# Substitutions in a minibinder against an HTH tetR-type domain-containing protein

The target is an HTH tetR-type domain-containing protein from Actinomycetes.

Target sequence: MRQNPARRTALLDAAIEVLARDGSRGLTLRAIDKEAGVPTGTATNYFANRDELLAQVMRRTRERLTPDPEALAATMTQAPSHALAGELMRQLLDRQRADRSSNLAMLELRLEATRRPDLYAELSGFLAAEHRELVDYHVAAGLPGDRTGVALLYFAMFGLVVDSLTMPAIVEGYDTDALIQELVEHVLDS

Starting binder sequence: NFKKEAKKAIDFLEKHSDNSLLFKIFKKMLEYYLKLRDNGDSKEFKQLIKYMKRILKFIKKMMQ

Predicted structure:
């Protein structure tokens, strides 16, 4: 059996939608086939077991949530400053809002991982590495903040993203652009 | 000279960590650099090169 990369991506995107809509319990190979609009039994050819499926879904969600590198490079034509750091965080929030399904799927995967040691090992390792890369990038780029301040910034941004997507009423009363800039000013410096 | 060093760094990252956020961003930043006109006067171009040089320095530490 030869697997088609475009078909694999489509099945993973369908899995993300099923996971976001119906939760972990709703995520079955049949539900994936239905969501993707493909014949029953198609997804079976791509995933050997549930742990492999969830790991591939995890990687696909991170890919979908990765910033457009060309847009990021264009933003990074500005000099280092608290204002630039704030702009990057606002773009982060906007990017997360634009792909609500990937974020909800990732939250489901985080919860599932607490009950699946092999998934936890892979997910936690991947997320810890990405966190470290984001902090390293921030510092290496010469943006304001030491490693602790930058880590605090990303932890706080995660909370803002989660509330924005799951409990928007909490965030609704704030000017989130101003809130983010204030956060940046408080935690990034020195 | 910068172009050659950047390509070496991309090759290293591709072998070492093909799904790394660092690899994806740096590779695209190089592509963006190549799309820009070869115009050393542009503030945007000069600033982009400064960031890329800082990131390249960080990657070089990883290559050691």
């Amino acid at each position: 059996m030869r697997q088609n990369p475009a078909r694999r991506t489509a099945l993973l995107d369908a899995a993300i939608e099923v996971l976001a809509r119906d939760g972990s319990r709703g995520l079955t190979l049949r539900a994936i086939d239905k969501e993707a609009g493909v014949p029953t039994g198609t997804a079976t050819n791509y995933f050997a077991n549930r742990d492999e499926l969830l790991a591939q879904v995890m990687r696909r969600t991170r890919e979908r949530l990765t910033p457009d590198p060309e847009a990021l490079a264009a933003t990074m034509t500005q000099a280092p400053s608290h204002a630039l750091a704030g702009e990057l965080m606002r773009q982060l929030l906007d990017r997360q809002r634009a792909d609500r399904s990937s974020n909800l799927a990732m939250l489901e995967l985080r919860l599932e991982a607490t009950r699946r040691p092999d998934l936890y090992a892979e997910l936690s390792g991947f997320l810890a590495a990405e966190h470290r890369e984001l902090v390293d990038y921030h510092v290496a780029a010469g943006l304001p903040g030491d490693r602790t301040g930058v880590a605090l910034l990303y932890f706080a941004m995660f909370g803002l993203v989660v509330d924005s997507l799951t409990m928007p009423a909490i965030v609704e009363g704030y000017d989130t652009d101003a809130l983010i800039q204030e956060l940046v000013e408080h935690v990034l410096d020195s | 000279n910068f172009k050659k060093e950047a390509k070496k760094a991309i090759d290293f990252l591709e072998k070492h960590s093909d799904n790394s956020l660092l690899f994806k961003i740096f590779k695209k930043m190089l592509e963006y650099y190549l799309k820009l006109r070869d115009n050393g006067d542009s503030k945007e171009f000069k600033q982009l090169i400064k960031y890329m040089k800082r990131i390249l320095k960080f990657i070089k530490k990883m290559m050691q």

All structures and outcomes described here are computed predictions, and real binding may differ.

## Binder helix 3 and the target patch around P80 and Y137

Round 1 makes E14K, H16N, I25L and Y51E in the binder. E14 and H16 have no steady target contact, and I25 lies against target Y137. Y51 rests on target M76, Q78, P80 and A141 and hydrogen-bonds to the Q78 backbone. The variant is predicted to bind less tightly than the starting design. No reliable bound arrangement emerges, perhaps because a charged glutamate suits the largely nonpolar patch around position 51 poorly.

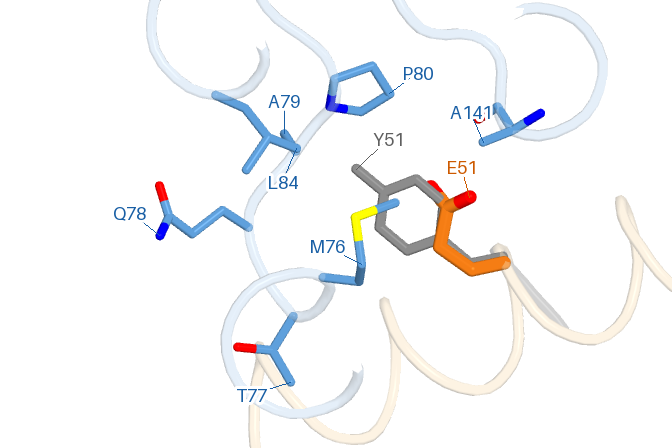
Y51E laid onto the earlier pose near target M76, Q78, P80 and A141, with the old side chain gray, the new one orange and target residues blue. In every panel, a dashed line is a polar contact in that particular model; the text follows the consensus of the predictions, so the two can differ.

Round 2 tries E44S, Y51D, I55V and F58M. Alongside the Y51 contacts, binder E44 touches target T77, I55 touches target Y137, and F58 covers target D136 and A140. This variant is a weaker predicted binder than the starting design. It cannot be placed with confidence; shrinking all four side chains may remove too much contact surface.

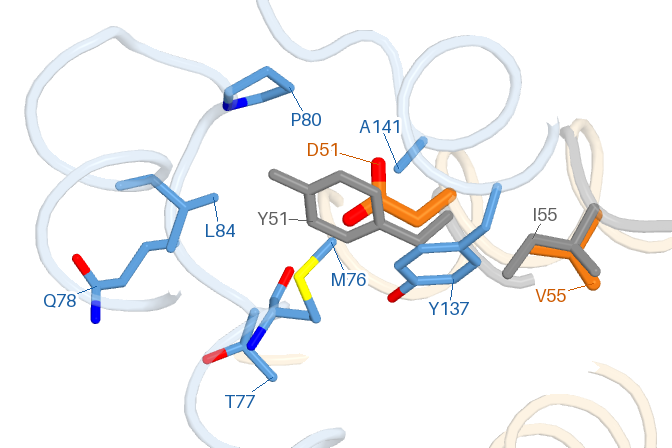
Y51D and I55V with target M76, P80, Y137 and A141.

Round 3 pairs I25L with L48I. Binder I25 meets target Y137, while L48 only grazes target A73, M76 and T77. The computed result is essentially unaltered binding, so the starting design stays. L25 now meets target P69 and L72, and I48 meets target T77. Target Y137 gains binder F26 and loses binder I55, suggesting an even trade of contacts.

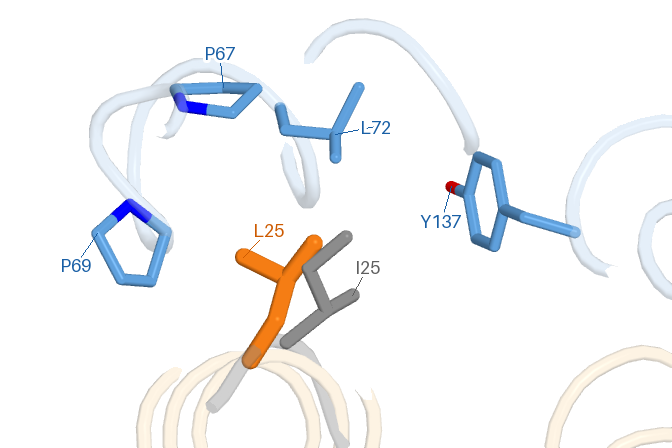
I25L with target P67, P69, L72 and Y137.

Round 4 makes I55Y and F58H, where the old side chains touch target Y137 and target D136 and A140, respectively. Predicted recognition of the target is better, and this becomes the best design so far. Y55 spans target Y137 and A141, while H58 keeps the old contacts and adds target Y137. The larger ring at 55 may fill more space, and histidine may suit the acidic target D136, but their effects cannot be separated.

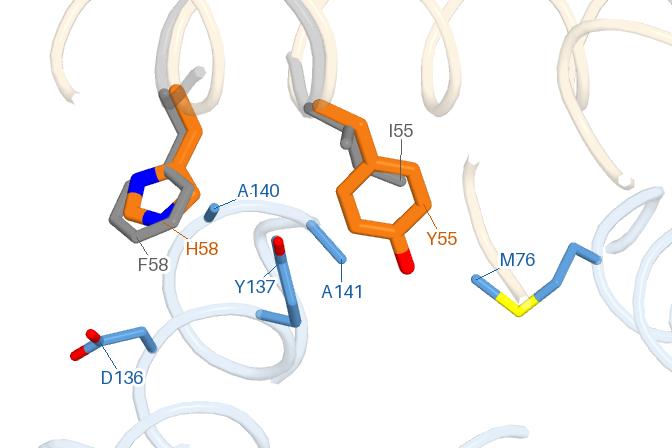
F58H and I55Y with target D136, Y137, A140 and A141.

Round 5 tests Y51E and H58L. Binder Y51 covers target M76, P80 and A141 and bonds to the Q78 backbone; H58 lies on target D136, Y137 and A140. The variant is expected to engage the target far less strongly than the best design so far. Its placement is uncertain, plausibly reflecting the same cost of putting charge against a nonpolar patch, though H58L may contribute.

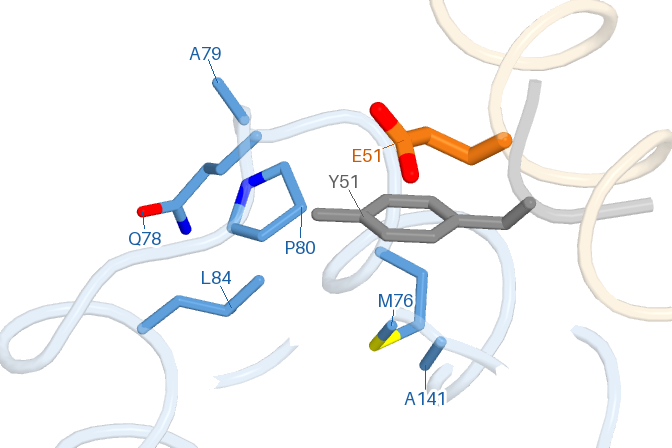
Y51E with target M76, Q78, P80 and A141.

## Binder helices 2 and 3 along target P67 to P80

Round 6 combines F26A, Y32E, F45V and H58Y. Binder F26 touches target Y137, Y32 target E70 and A73, F45 target T77, and H58 target D136, Y137 and A140. With these in place, predicted binding falls sharply. No dependable complex is modelled, so the loss of three aromatic rings and crowding at 58 are only possible causes.

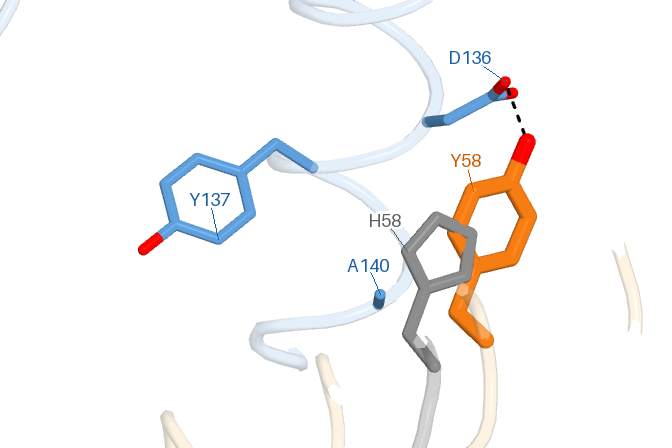
H58Y with target D136, Y137 and A140.

Round 7 makes N19D, I25L, F45E and Q47I. Binder N19 brushes target R59 and F126, I25 touches target T66 and P67, F45 target T77, and Q47 target T77 to A79. The modelled complex is tighter than that of the best design so far, and all four substitutions are kept. The binder shifts, setting L25 on target L72 and A73 and I47 on target T77 and Q78, while D19 and E45 make no steady contact. Better nonpolar packing may explain the gain, although I25L brought no net benefit as part of round 3.

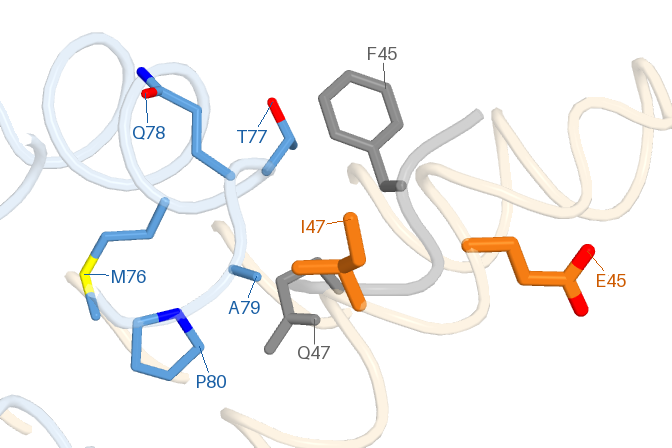
Q47I and F45E with target T77, Q78 and A79.

Round 8 tries K28I, I47Q, Y51I and R54L. Binder K28 lies on target P69 and E70, I47 on target T77 and Q78, and Y51 in its usual patch; R54 touches target A141 and hydrogen-bonds to its backbone. The variant is predicted to be a much weaker binder than the best design so far. It has no trustworthy placement, possibly because neither I51 nor L54 has a side chain able to bond to the target backbone.

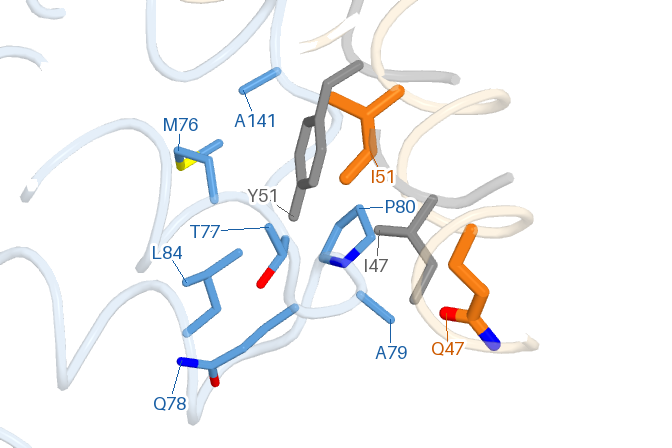
Y51I and I47Q with target M76, T77, Q78 and P80.

Round 9 introduces L21Y, K24N, I47M and Y51Q. Binder L21 touches target P67 and L72, K24 touches target P69, and I47 and Y51 sit as before. The computed result is much weaker binding. In a shifted complex, Y21 hydrogen-bonds to target E130, N24 has no steady partner, M47 meets target A79, and Q51 only skims the patch. The new bond apparently cannot offset the lost packing.

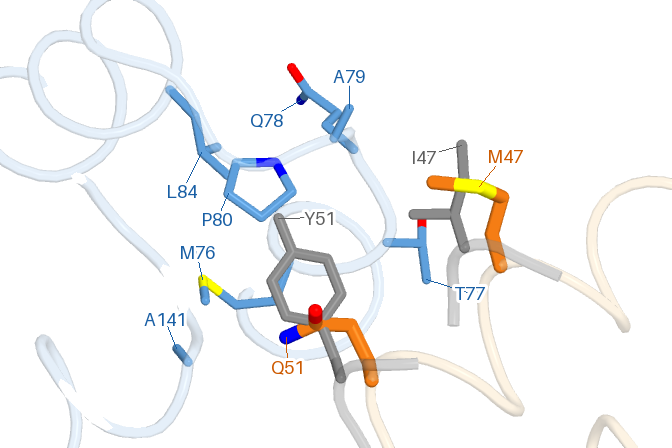
Y51Q and I47M with target M76, A79, P80 and A141.

Round 10 makes L22A, K28R, Y32F and R54D. Binder L22 touches target Y137, K28 target P69 and E70, Y32 target A73, A74 and T77, and R54 target A141. Predicted recognition is much poorer. The binder moves, leaving A22 on target E133, R28 on target P69, F32 on target E70 and A73, and D54 scarcely reaching target A140. Aspartate cannot donate arginine's hydrogen bond and alanine offers less surface than leucine, so either could be responsible.

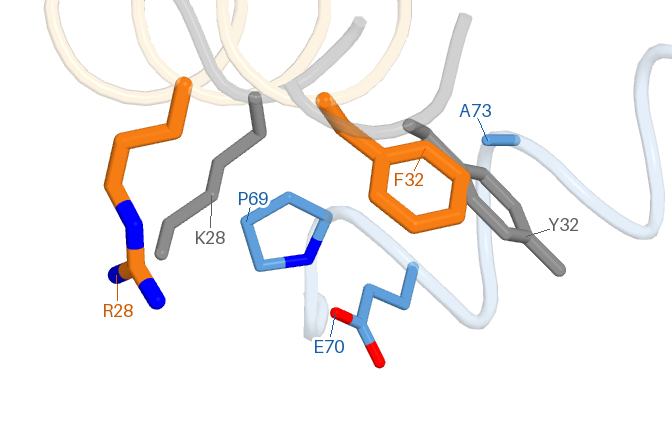
Y32F and K28R with target P69, E70 and A73, the old binder laid onto the new pose.

Round 11 tests L25F, K28R, Y51F and Y55K. Binder L25 touches target L72 and A73, and K28 target P69 and E70. Y51 and Y55 both lie on target M76 and A141, bonding to the backbones of target Q78 and Y137, respectively. The variant is expected to engage far less strongly than the best design so far. Its contacts cannot be assigned reliably, but losing both tyrosine hydroxyls and bringing lysine to a nonpolar surface are likely costs.

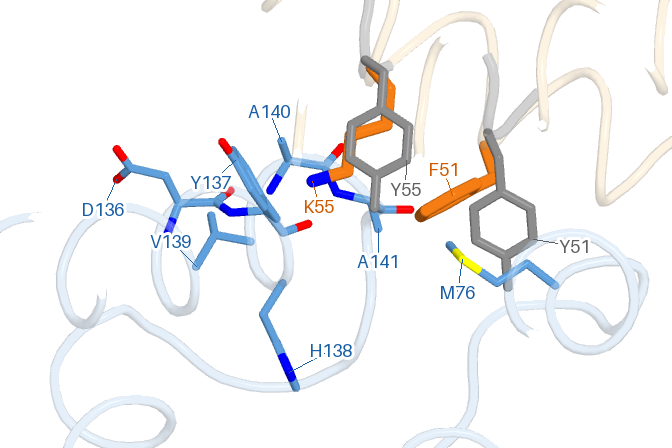
Y51F and Y55K laid onto the earlier pose, with target M76, Y137, A140 and A141.

## The binder loop and helices facing target E133 to A141

Round 12 combines L21F, F26Y, K28A and K43E. Binder L21 touches target P67 and L72, and K28 target P69 and E70; F26 and K43 have no steady partner. With these in place, predicted binding rises, and all four are carried forward. F21 lies on target R62 and L134, its backbone bonding to target E133. Y26 reaches target Y137, A28 keeps target P69, and E43 stays free. In the binder loop, D19 gains a salt bridge to target R59 and a backbone hydrogen bond to target R62, and S20 bonds to target E133. The new rings may help seat this loop.

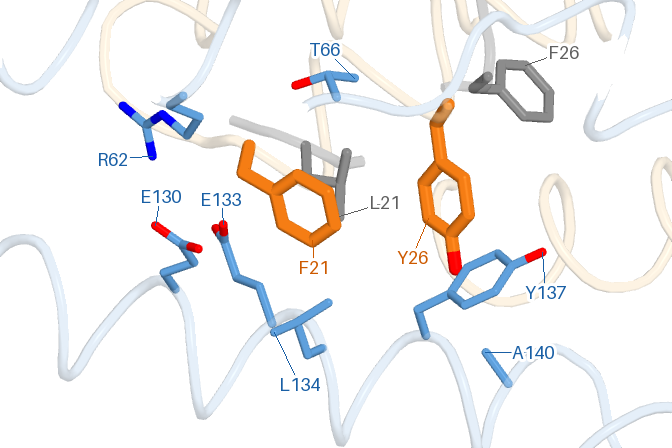
L21F and F26Y with target R62, E133, L134 and Y137, the old binder laid onto the new pose.

Round 13 makes L22N, M29A, I47H and Y55M. Binder L22 touches target E133 and Y137, M29 target P69, L72 and A73, and I47 target T77 and Q78; Y55 bonds to target Y137 and touches target A141. The modelled complex is much looser than that of the best design so far. N22 keeps only target E133, A29 hardly reaches target A73, H47 meets target A79, and M55 meets target A140 and A141. Reduced packing and the loss of binder D19's salt bridge probably contribute.

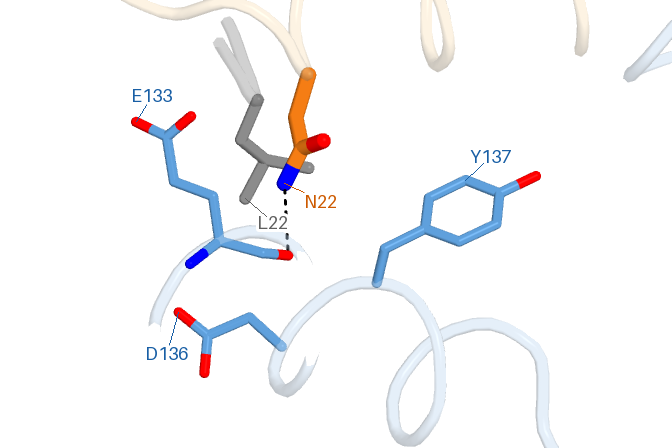
L22N with target E133, D136 and Y137.

Round 14 tries K24Y, I47M, Y51F and R54L. Binder K24 has no steady contact, I47 touches target T77 and Q78, and Y51 and R54 bond to the backbones of target Q78 and A141. This variant is a far weaker predicted binder than the best design so far. No convincing complex emerges. Phenylalanine preserves the ring at 51, which hints that the two hydrogen bonds matter.

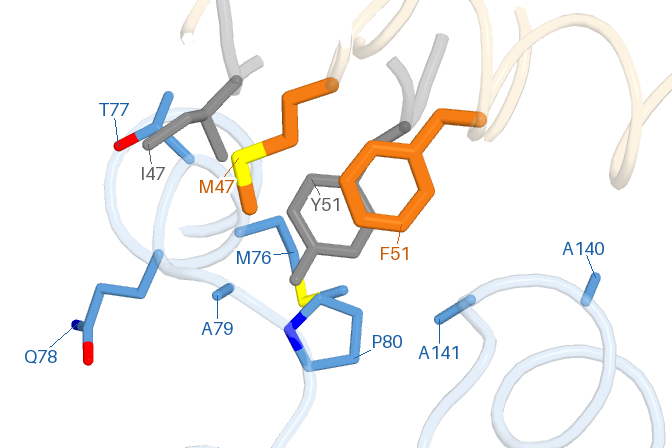
Y51F and I47M with target M76, Q78, P80 and A141.

Round 15 introduces S20T, L25Y, L48K and R54P. Binder S20 bonds to target E133, L25 touches target L72 and Y137, L48 touches target A73, and R54 bonds to target A141. The computed result is much weaker binding. The bound position is unresolved. Proline may distort helix 3, while tyrosine at 25 and lysine at 48 may be too bulky or polar for their sites.

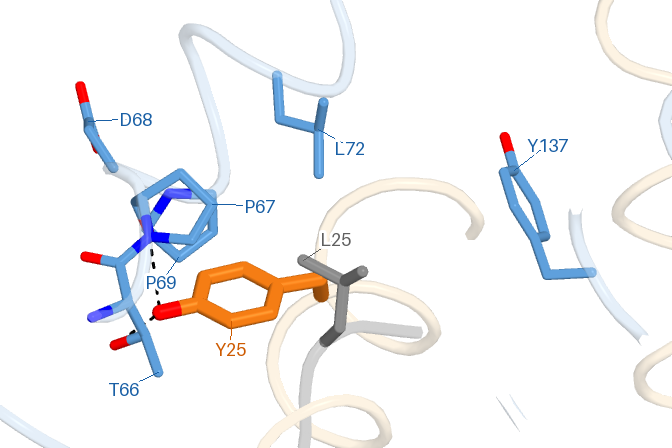
L25Y with target P67, P69, L72 and Y137.

Round 16 makes L22P, Y26F, Y51M and H58F. Binder L22 bonds through its backbone to target E133 and, like Y26, touches target Y137. Y51 holds its patch, and H58 covers target D136 and A140. Predicted recognition is much poorer. The binder shifts: P22 and F26 lose steady contact, and the loop loses its bonds. M51 keeps the packing without the bond to target Q78, and F58 adds target Y137. Proline lacks a backbone NH and methionine a hydroxyl, so missing hydrogen bonds are a plausible cause.

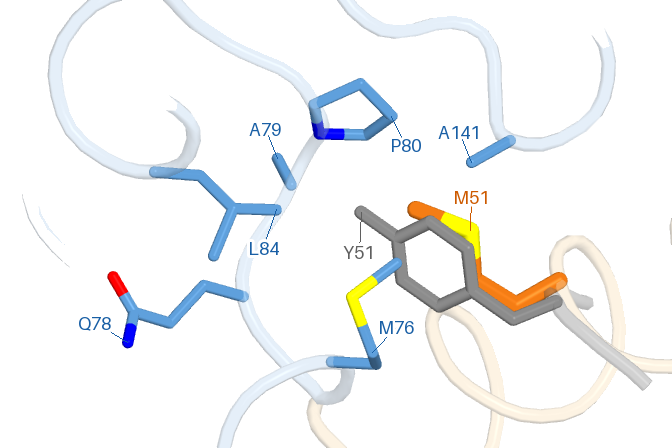
Y51M with target M76, Q78, P80 and A141.

## The whole interface

The best design overall comes from round 12 and is predicted to bind far better than the start, with a confidently modelled interface. It carries I55Y and F58H from round 4, N19D, I25L, F45E and Q47I from round 7, and L21F, F26Y, K28A and K43E from round 12.

Final binder sequence: NFKKEAKKAIDFLEKHSDDSFLFKLYKAMLEYYLKLRDNGDSEEEKILIKYMKRYLKHIKKMMQ

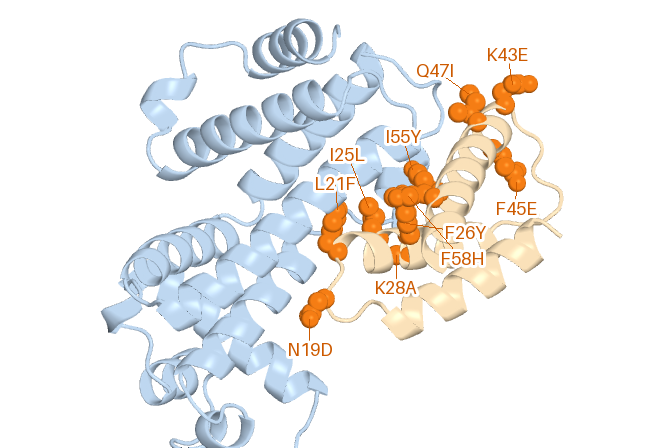
The final complex, with the target pale blue, the binder pale orange and side chains that differ from the start as orange spheres.

The predictions favor nonpolar packing secured by hydrogen bonds, though no substitution is tested alone. On binder helix 3, they favor tyrosine at 51, covering target M76, P80 and A141 and bonding to the Q78 backbone; arginine at 54, bonding to the target A141 backbone; tyrosine at 55 against target Y137; and histidine at 58 beside target D136. Aliphatic side chains suit binder 47 and 48.

On binder helix 2, they favor aromatic rings at 21, 26 and 32, with leucines at 22 and 25 and methionine at 29 filling the space between target L72 and Y137. In the loop, binder D19 and S20 supply polar partners for target R59 and E133.

Every variant that replaces binder Y51, R54 or L22, or removes Y55, is predicted to bind more weakly. The changes to avoid are therefore removing these hydrogen-bonding groups, shrinking the central hydrophobic side chains, placing charge on the nonpolar patches, and putting proline at binder 22 or 54.